Researcher: The target is an RNA-binding protein from Thermoprotei, possibly one domain of it: MCESKAILIKNNTEETLLNDVILLEKEGPKYVLYNIEGKKLVLSEEYTLVKIDFLKHTIFFAGHVK
The starting antibody Fv is: VH: EVQLLESGGGLVQPGGSLRLSCAASGFTTNLGRMSWVRQAPGKGLELVSDIDSKVAGYATYYSDSVKDRFTISRDDSKNTLYLQMNSLRAEDTAVYYCTVDDPNSDAYWGQGTLVTVSS VL: DIQLTQSPSSLSASVGDRVTITCRASQSVKKLFLNLLHWYQQKPGKAPKLLIYRASSLQSGVPSRFSGSGSGTDFTLTISSLQPEDFATYYCQHTKGDPWTFGGGTKVEIK

Here is the predicted structure of the unmutated complex.
């Protein structure tokens, strides 16, 4: 399975938001993630998608204001 | 070991107020969505309110039966969920359960706290 | 809101019986390939206990006589051989939409 990990970038640190992500959607201004376990994570509007590293299966988000 | 412990229930007259607390312990990660689910005597389970995590902007939901009377909040520094219940009515009589839905692990339930609204 | 209708509302059964309980959703509770429909057991005076998640996955520590099946809108919980400790009320729950909701429950009583 090509599940992804969702990461929040903070200055020089990373926080895992959700493991084993299988779906990333945008509902209005908000990103919504679902994982293989059926867990849903809604990100508030200030979070932006920064990059997707397909080789590492990683989706990176950051807080607004940079 | 993960534990959820509700407190603050009791007997109160109609129109009165109560504040419920739910202390979460044994978690190793940030808590996800936290919820209050109630069960009236002999009845089924009803979602009362929930509050999402910090990354979701602490977005809240209230069932129509409690909107404008109840206020949900959380204090992540204490891993504690709250329910401020105002203008209580007889139909609010129930056992109130705390639940935590961690996005990276299983959902957890507390033992419940009884709220009785009676003259 | 997605409504869940459980059937029957109650039943009487003997130890050893095969018991089936149904849950029907007013809209599909499927997201991609995931059926976001879960089954709980509740005994008097106790918090609900998760039995089956995502329609058919058995929760850790739950006996193999419990099983779940179904997809989309129609789901079934089966107890293959009822034991004395299985007399309880069973609830389905969906987590597909907001708000998530519970079915009305099925009380399983001793005959």
């Amino acid at each position: 399975m090509c599940e992804s990990k969702a990461i929040l970038i903070k200055n020089n640190t990373e926080e895992t938001l959700l493991n084993d992500v299988i779906l990333l959607e945008k509902e209005g201004p908000k990103y919504v993630l679902y994982n293989i376990e059926g867990k849903k994570l809604v990100l508030s509007e200030e979070y932006t998608l920064v990059k997707i590293d397909f080789l590492k299966h990683t989706i990176f988000f950051a807080g607004h204001v940079k | 070991e993960v534990q959820l412990l509700e407190s603050g229930g009791g007997l109160v007259q109609p129109g009165g107020s109560l504040r419920l607390s739910c202390a979460a312990s044994g978690f190793t990660t940030n808590l996800g969505r936290m919820s209050w689910v109630r069960q009236a005597p002999g009845k089924g389970l009803e979602l009362v309110s929930d509050i999402d995590s910090k990354v979701a902007g602490y977005a809240t939901y209230y069932s129509d039966s409690v909107k404008d009377r109840f206020t949900i909040s959380r204090d992540d520094s204490k891993n504690t969920l709250y329910l401020q219940m105002n203008s209580l009515r007889a139909e609010d009589t129930a056992v109130y359960y705390c639940t935590v839905d961690d996005p990276n692990s299983d959902a957890y339930w507390g033992q419940g706290t009884l709220v009785t609204v009676s003259s | 809101d997605i409504q869940l209708t459980q059937s029957p509302s109650s039943l009487s059964a003997s130890v050893g019986d095969r018991v089936t309980i149904t849950c029907r959703a007013s809209q599909s509770v499927k997201k991609l390939f995931l059926n976001l429909l879960h089954w709980y057991q509740q005994k008097p005076g106790k918090a609900p206990k998760l039995l089956i998640y995502r329609a058919s996955s058995l929760q850790s520590g739950v006996p193999s006589r419990f099983s779940g099946s179904g997809s989309g809108t129609d789901f079934t919980l089966t107890i293959s051989s009822l034991q004395p400790e299985d007399f309880a009320t069973y609830y389905c729950q969906h987590t597909k939409g907001d708000p998530w909701t519970f079915g009305g429950g099925t009380k399983v009583e001793i005959k």
Where does it sit?

Modeller: All structures and binding outcomes here are computed, not measured. The site is mostly strands, with hydrophobic residues such as the target's Leu17, Ile22, Leu23 and Leu43 alongside its charged Glu25, Glu37, Lys39 and Lys40. Numbering runs sequentially along each chain.

Researcher: Is binding preserved with heavy-chain D106P + light-chain D98L?

Modeller: No, predicted binding is reduced, and the pose is uncertain. Heavy-chain Asp106 only grazes target Lys39, but light-chain Asp98 forms a salt bridge with target Lys40. Leucine cannot, which may explain the loss.

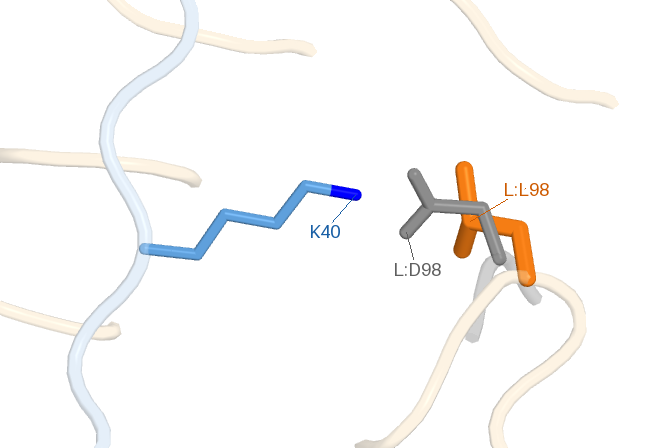
Light-chain D98L near target Lys40, with the old side chain gray, the new one orange and the target blue. Here and below, any dashes link polar atoms that lie close in one sampled model; the text counts only contacts that most of the models share.

Researcher: Does heavy-chain N104Y + light-chain L36V outperform the start?

Modeller: No, it is predicted to underperform badly, with no reliable placement. Heavy-chain Asn104 hydrogen-bonds to target Asn19, and light-chain Leu36 rests against target Gly38. Tyrosine may crowd the first contact, and the shorter valine may miss the second.

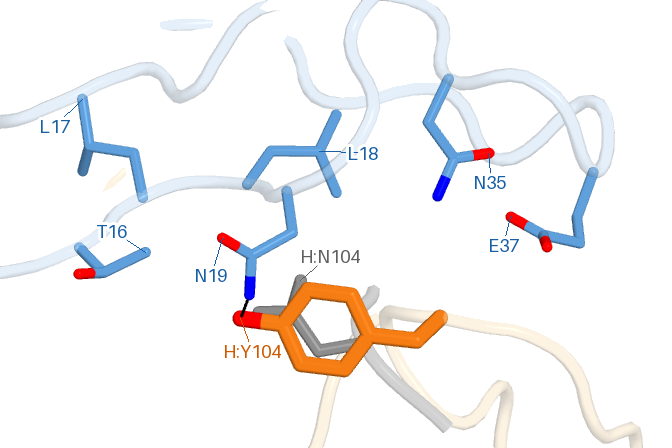
Heavy-chain N104Y near target Leu17, Leu18 and Asn19.

Researcher: What would you expect from heavy-chain N30E + N104V?

Modeller: Expect much weaker binding, with the pose unresolved. Heavy-chain Asn30 hydrogen-bonds to target Glu15, which glutamate could repel, and valine lacks the amide that heavy-chain Asn104 offers target Asn19.

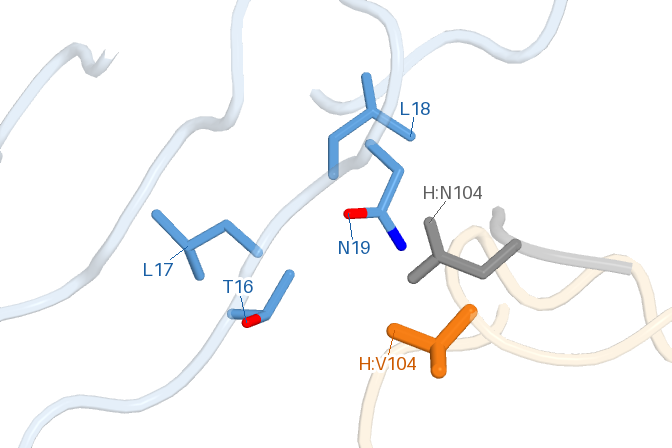
Heavy-chain N104V near target Thr16, Leu17, Leu18 and Asn19.

Researcher: True or false: heavy-chain S53D + N104S + light-chain L36F weakens binding.

Modeller: True, predicted binding falls sharply, and no dependable pose emerges. The candidate puts a charge near target Leu41, shortens the partner of target Asn19 and adds bulk against target Gly38. Any of these could hurt.

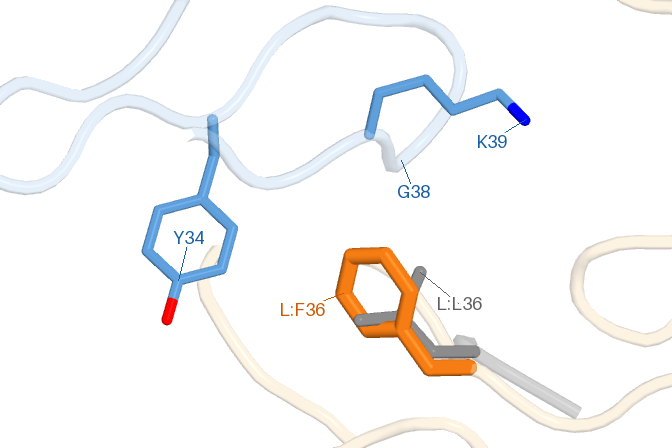
Light-chain L36F, overlaid on the earlier pose, near target Tyr34, Gly38 and Lys39.

Researcher: Does binding survive heavy-chain K54N + A56R + D102E?

Modeller: No, it is predicted to drop steeply, leaving the placement unclear. The original residues only brush the target, at Tyr47, at Val42 and Ser44, and at Lys39 respectively, so lost contacts explain little.

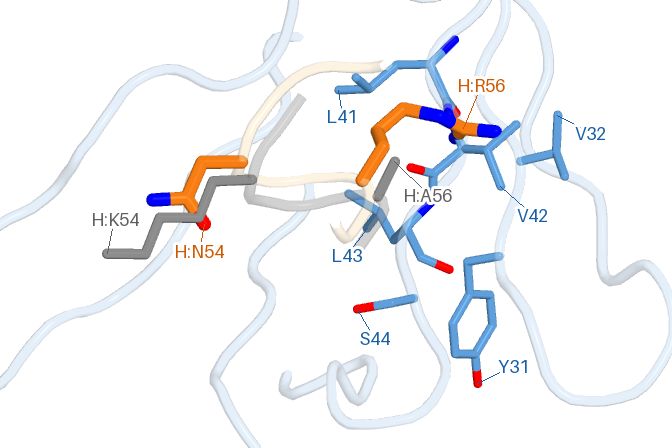
Heavy-chain A56R and K54N, overlaid on the earlier pose, near target Val42, Leu43 and Ser44.

Researcher: Does heavy-chain A56G + light-chain K31N beat the start?

Modeller: No, it fares far worse in the prediction, without a settled pose. Light-chain Lys31 lies against target Leu23 and Tyr34 and pairs its charge with target Glu25. Asparagine lacks that reach and charge, while glycine may loosen the heavy-chain loop.

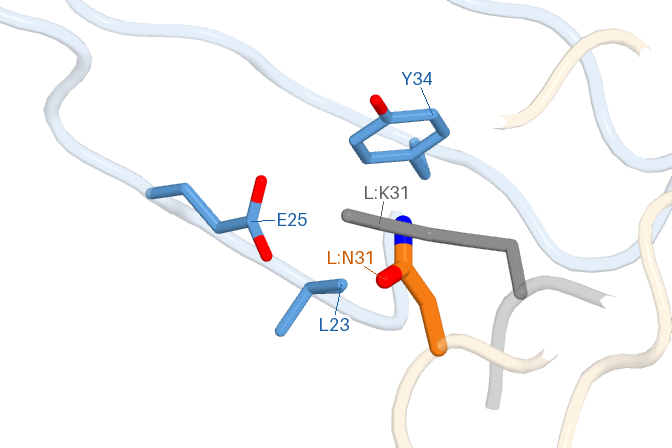
Light-chain K31N near target Leu23, Glu25 and Tyr34.

Researcher: What should heavy-chain V55Q + light-chain L32M do?

Modeller: Expect far weaker binding and an uncertain pose. Heavy-chain Val55 nestles against target Leu17, Leu43 and Tyr47 while its backbone hydrogen-bonds to target Ser44. Polar glutamine probably suits that patch poorly, though the candidate also changes light-chain Leu32, which touches target Leu23.

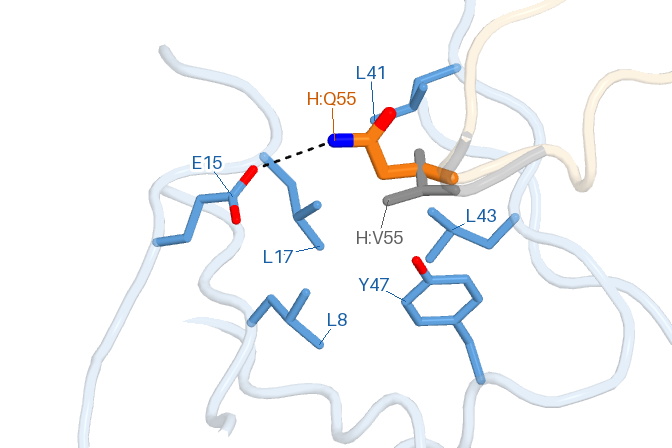
Heavy-chain V55Q near target Leu17, Leu43 and Tyr47.

Researcher: True or false: heavy-chain V55H + A56H + light-chain K31M makes a weaker binder.

Modeller: True, much weaker as modelled, with no trustworthy placement. The histidines may crowd the target strand around Leu43. Methionine keeps much of lysine's length but cannot form the salt bridge to target Glu25.

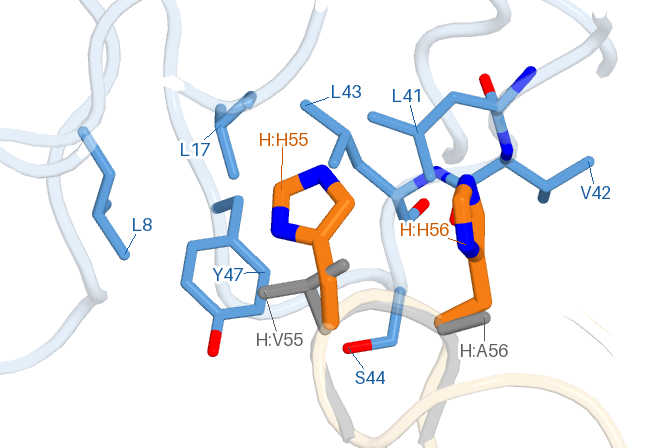
Heavy-chain V55H and A56H, overlaid on the earlier pose, near target Val42, Leu43 and Tyr47.

Researcher: Is binding preserved with heavy-chain D102E + light-chain T95S?

Modeller: Preserved and improved in the prediction, so this becomes the best design so far. Heavy-chain residue 102 goes from grazing target Lys39 to a hydrogen bond involving backbone, and heavy-chain Asn104 settles against target Asn19. Light-chain Arg54 loses its hydrogen bond to target Glu37's backbone. Light-chain residue 95 has no steady contact either way, but an indirect contribution remains possible.

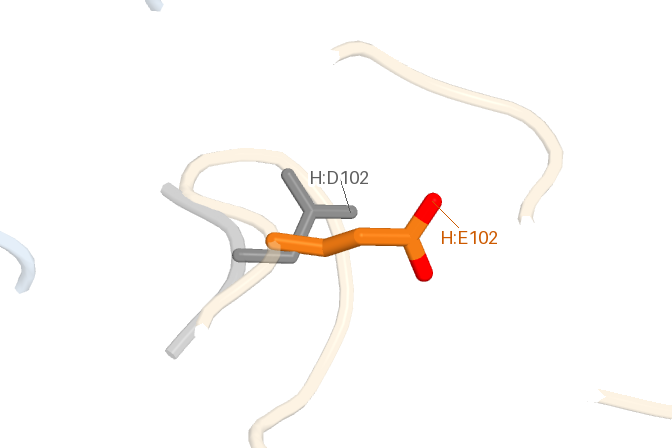
Heavy-chain D102E, with no target residue close enough to be drawn.

Researcher: Does adding heavy-chain D106N + light-chain K31G + Y53F outperform that design?

Modeller: No, it is predicted to fall far short, and the pose is doubtful. Glycine removes the side chain serving target Leu23, Tyr34 and Glu25. The other edits remove a charge near target Lys39 and a hydroxyl near target Glu37.

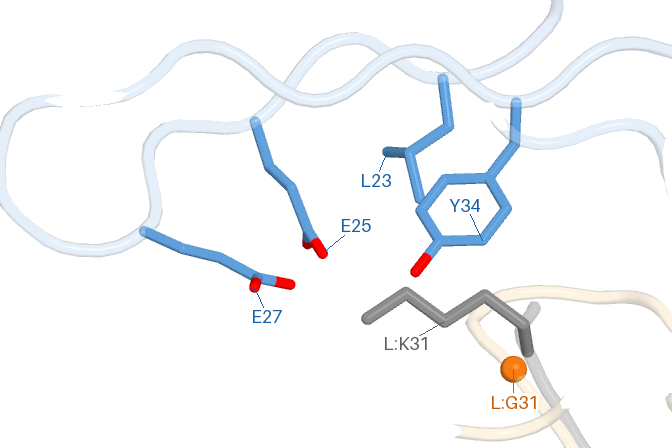
Light-chain K31G, overlaid on the earlier pose, near target Leu23, Glu25 and Tyr34.

Researcher: What would you expect from light-chain L32Y + K96L?

Modeller: Expect stronger binding, probably, making this the best design so far. The contacts hardly explain it. Light-chain residue 32 skims target Ile22 and Leu23 before and after, while light-chain Arg54 gains packing against target Gly38. Removing a positive charge near target Lys40 might help.

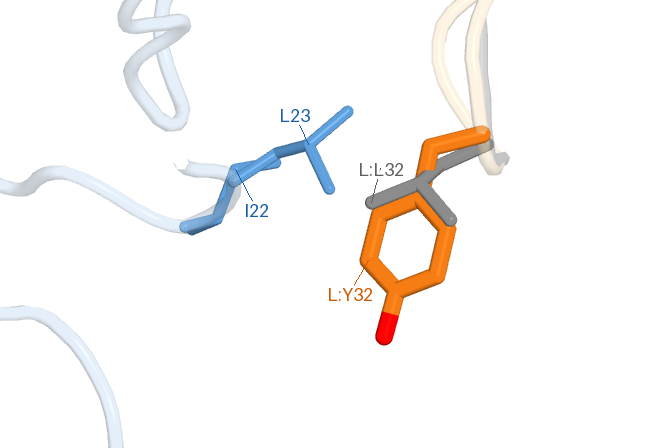
Light-chain L32Y near target Ile22 and Leu23.

Researcher: True or false: heavy-chain N104G + S105K + light-chain Y53R weakens that design.

Modeller: True, predicted binding weakens. By now heavy-chain Asn104 hydrogen-bonds to the backbone of target Leu17 and Asn19 and packs against target Leu18 and Asn19. Glycine gives that up. Heavy-chain Lys105 gains a backbone hydrogen bond with target Lys39, but heavy-chain Glu102 and Asp106 lose theirs. Light-chain Arg53 forms a salt bridge with target Glu37, yet sits near the like charge of target Lys39.

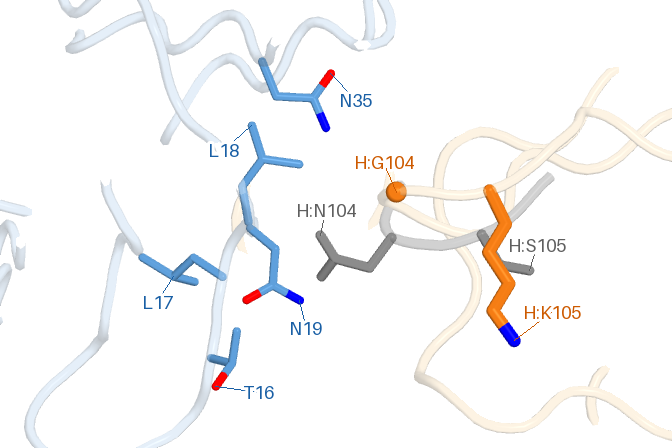
Heavy-chain N104G and S105K near target Leu17, Leu18 and Asn19.

Researcher: Does binding hold up with heavy-chain N104S + light-chain L34F?

Modeller: No, the computed loss is large. Phenylalanine extends the contact from target Ile22 to Ile36, Glu37 and Gly38, but light-chain Phe33 loses target Ile36. Serine trades the hold on target Leu17 through Asn19 for a backbone hydrogen bond with target Lys39, probably a poor exchange.

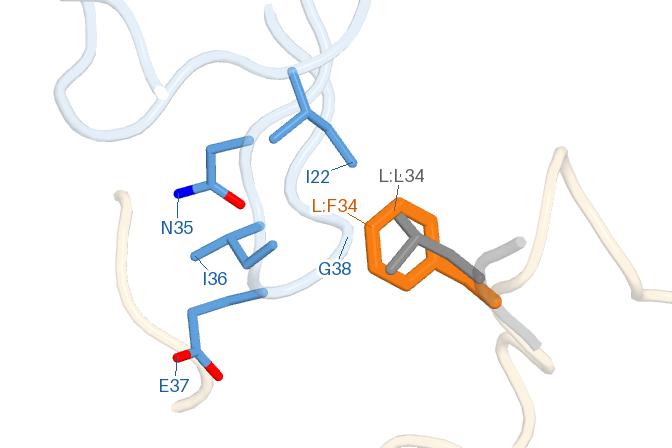
Light-chain L34F near target Ile22, Ile36, Glu37 and Gly38.

Researcher: Does heavy-chain V55Y + A56W + D101Q outperform the best design so far?

Modeller: No, its predicted binding is far poorer, with no clear pose. Large rings may not fit where heavy-chain Val55 and Ala56 meet target Leu43 and Val42. Glutamine also forfeits heavy-chain Asp101's salt bridge with target Lys39.

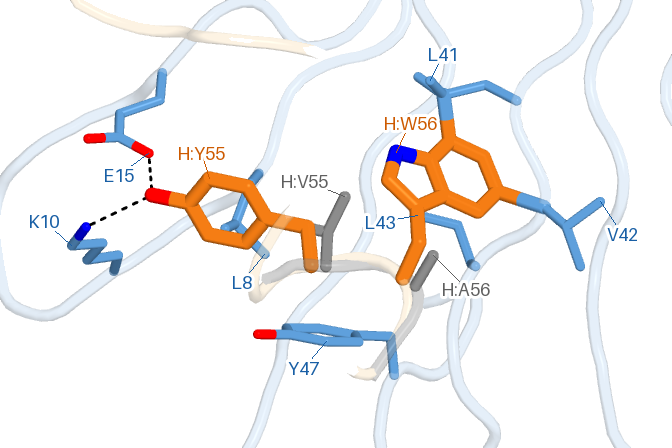
Heavy-chain V55Y and A56W near target Val42, Leu43 and Tyr47.

Researcher: What should heavy-chain E102D + light-chain K31Y do?

Modeller: Expect much weaker binding and an unreliable pose. The reversion restores an aspartate that scarcely reached target Lys39. Tyrosine, like the other replacements for light-chain Lys31, offers target Glu25 no positive charge, a plausible shared cause.

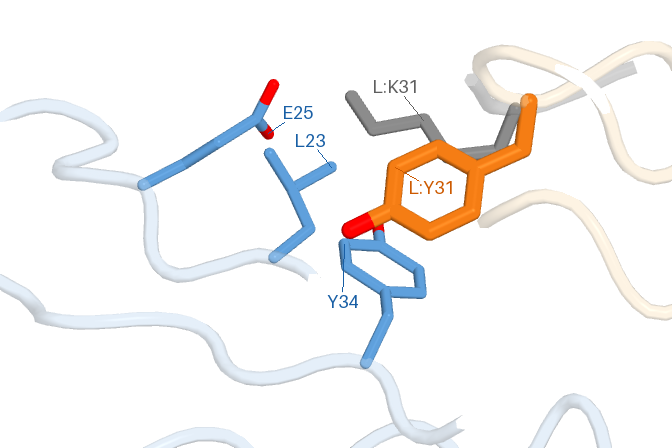
Light-chain K31Y, overlaid on the earlier pose, near target Leu23, Glu25 and Tyr34.

Researcher: True or false: heavy-chain S105Y + light-chain R54Y weakens binding.

Modeller: True, and the predicted drop is large. Light-chain Tyr54 still packs against target Ile36 and Gly38 and hydrogen-bonds to target Asn35's backbone, but loses the salt bridge with target Glu37. Heavy-chain Tyr105 gains a backbone hydrogen bond with target Lys39, while heavy-chain Asn104 slips from target Leu17 and Leu18. Either edit could be responsible.

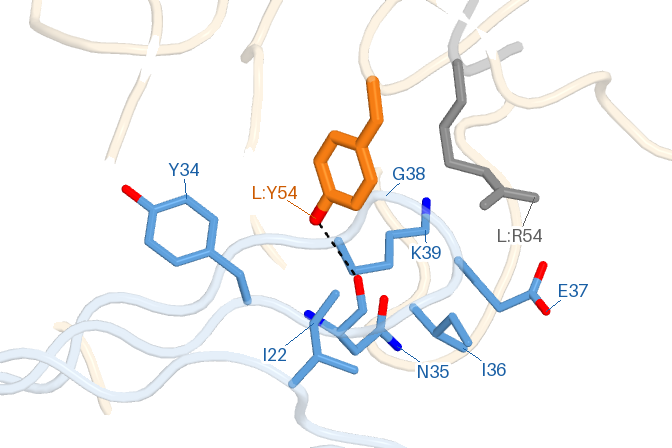
Light-chain R54Y near target Asn35, Ile36, Glu37 and Gly38.

Researcher: Is binding preserved with heavy-chain T29S + N30S + light-chain L34M?

Modeller: Preserved and predicted to improve, so these edits stay. Flexible methionine extends the contact from target Ile22 to Ile36 and Gly38, and light-chain Phe33 keeps target Ile36. Heavy-chain residue 29 still has no steady contact, and heavy-chain Ser30 gives up the hydrogen bond to target Glu15. Heavy-chain Leu31 now meets target Leu17, and heavy-chain Asn104 adds a hydrogen bond to target Asn19. These gains may outweigh light-chain Arg54's lost salt bridge and heavy-chain Arg33's approach to the like-charged target Lys40.

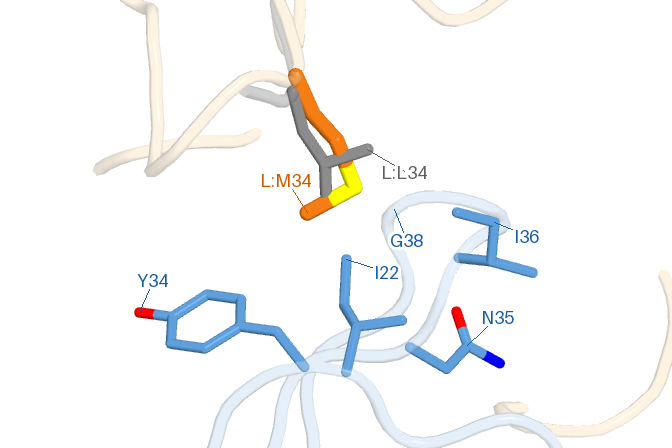
Light-chain L34M near target Ile22, Ile36 and Gly38.

Researcher: Which design is best overall?

Modeller: That one, carrying heavy-chain T29S + N30S + D102E and light-chain L32Y + L34M + T95S + K96L. It is predicted to bind far better than the start, with a confidently modelled interface: VH: EVQLLESGGGLVQPGGSLRLSCAASGFTSSLGRMSWVRQAPGKGLELVSDIDSKVAGYATYYSDSVKDRFTISRDDSKNTLYLQMNSLRAEDTAVYYCTVDEPNSDAYWGQGTLVTVSS VL: DIQLTQSPSSLSASVGDRVTITCRASQSVKKYFMNLLHWYQQKPGKAPKLLIYRASSLQSGVPSRFSGSGSGTDFTLTISSLQPEDFATYYCQHSLGDPWTFGGGTKVEIK

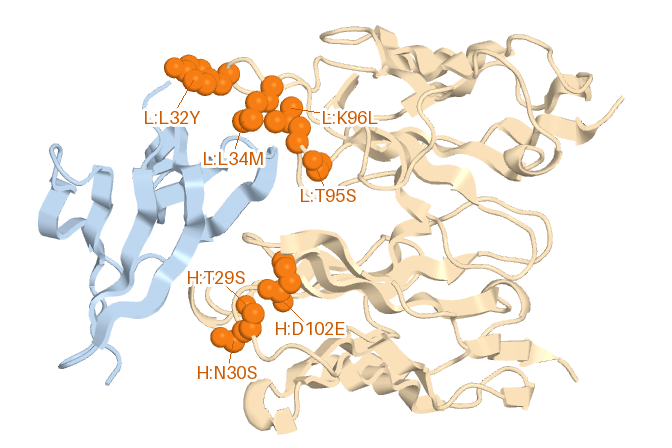
The final complex, with the target pale blue, the binder pale orange and changed side chains as orange spheres.

Researcher: What does this target want from a binder?

Modeller: Every candidate combines edits, so individual preferences are inferences. The predictions favor complementary charges: light-chain Lys31 for target Glu25, heavy-chain Asp101 for target Lys39 and light-chain Asp98 for target Lys40. They favor heavy-chain Asn104's amide beside target Leu17 through Asn19, and compact, nonpolar heavy-chain Val55 and Ala56 along target Val42 through Ser44.

Around target Ile22, Ile36 and Gly38, they favor hydrophobic light-chain Phe33, Met34 and Leu36, with light-chain Tyr53 and Arg54 beside target Glu37. Avoid neutralizing the paired charges, replacing heavy-chain Asn104, or adding bulk at heavy-chain positions 55 and 56.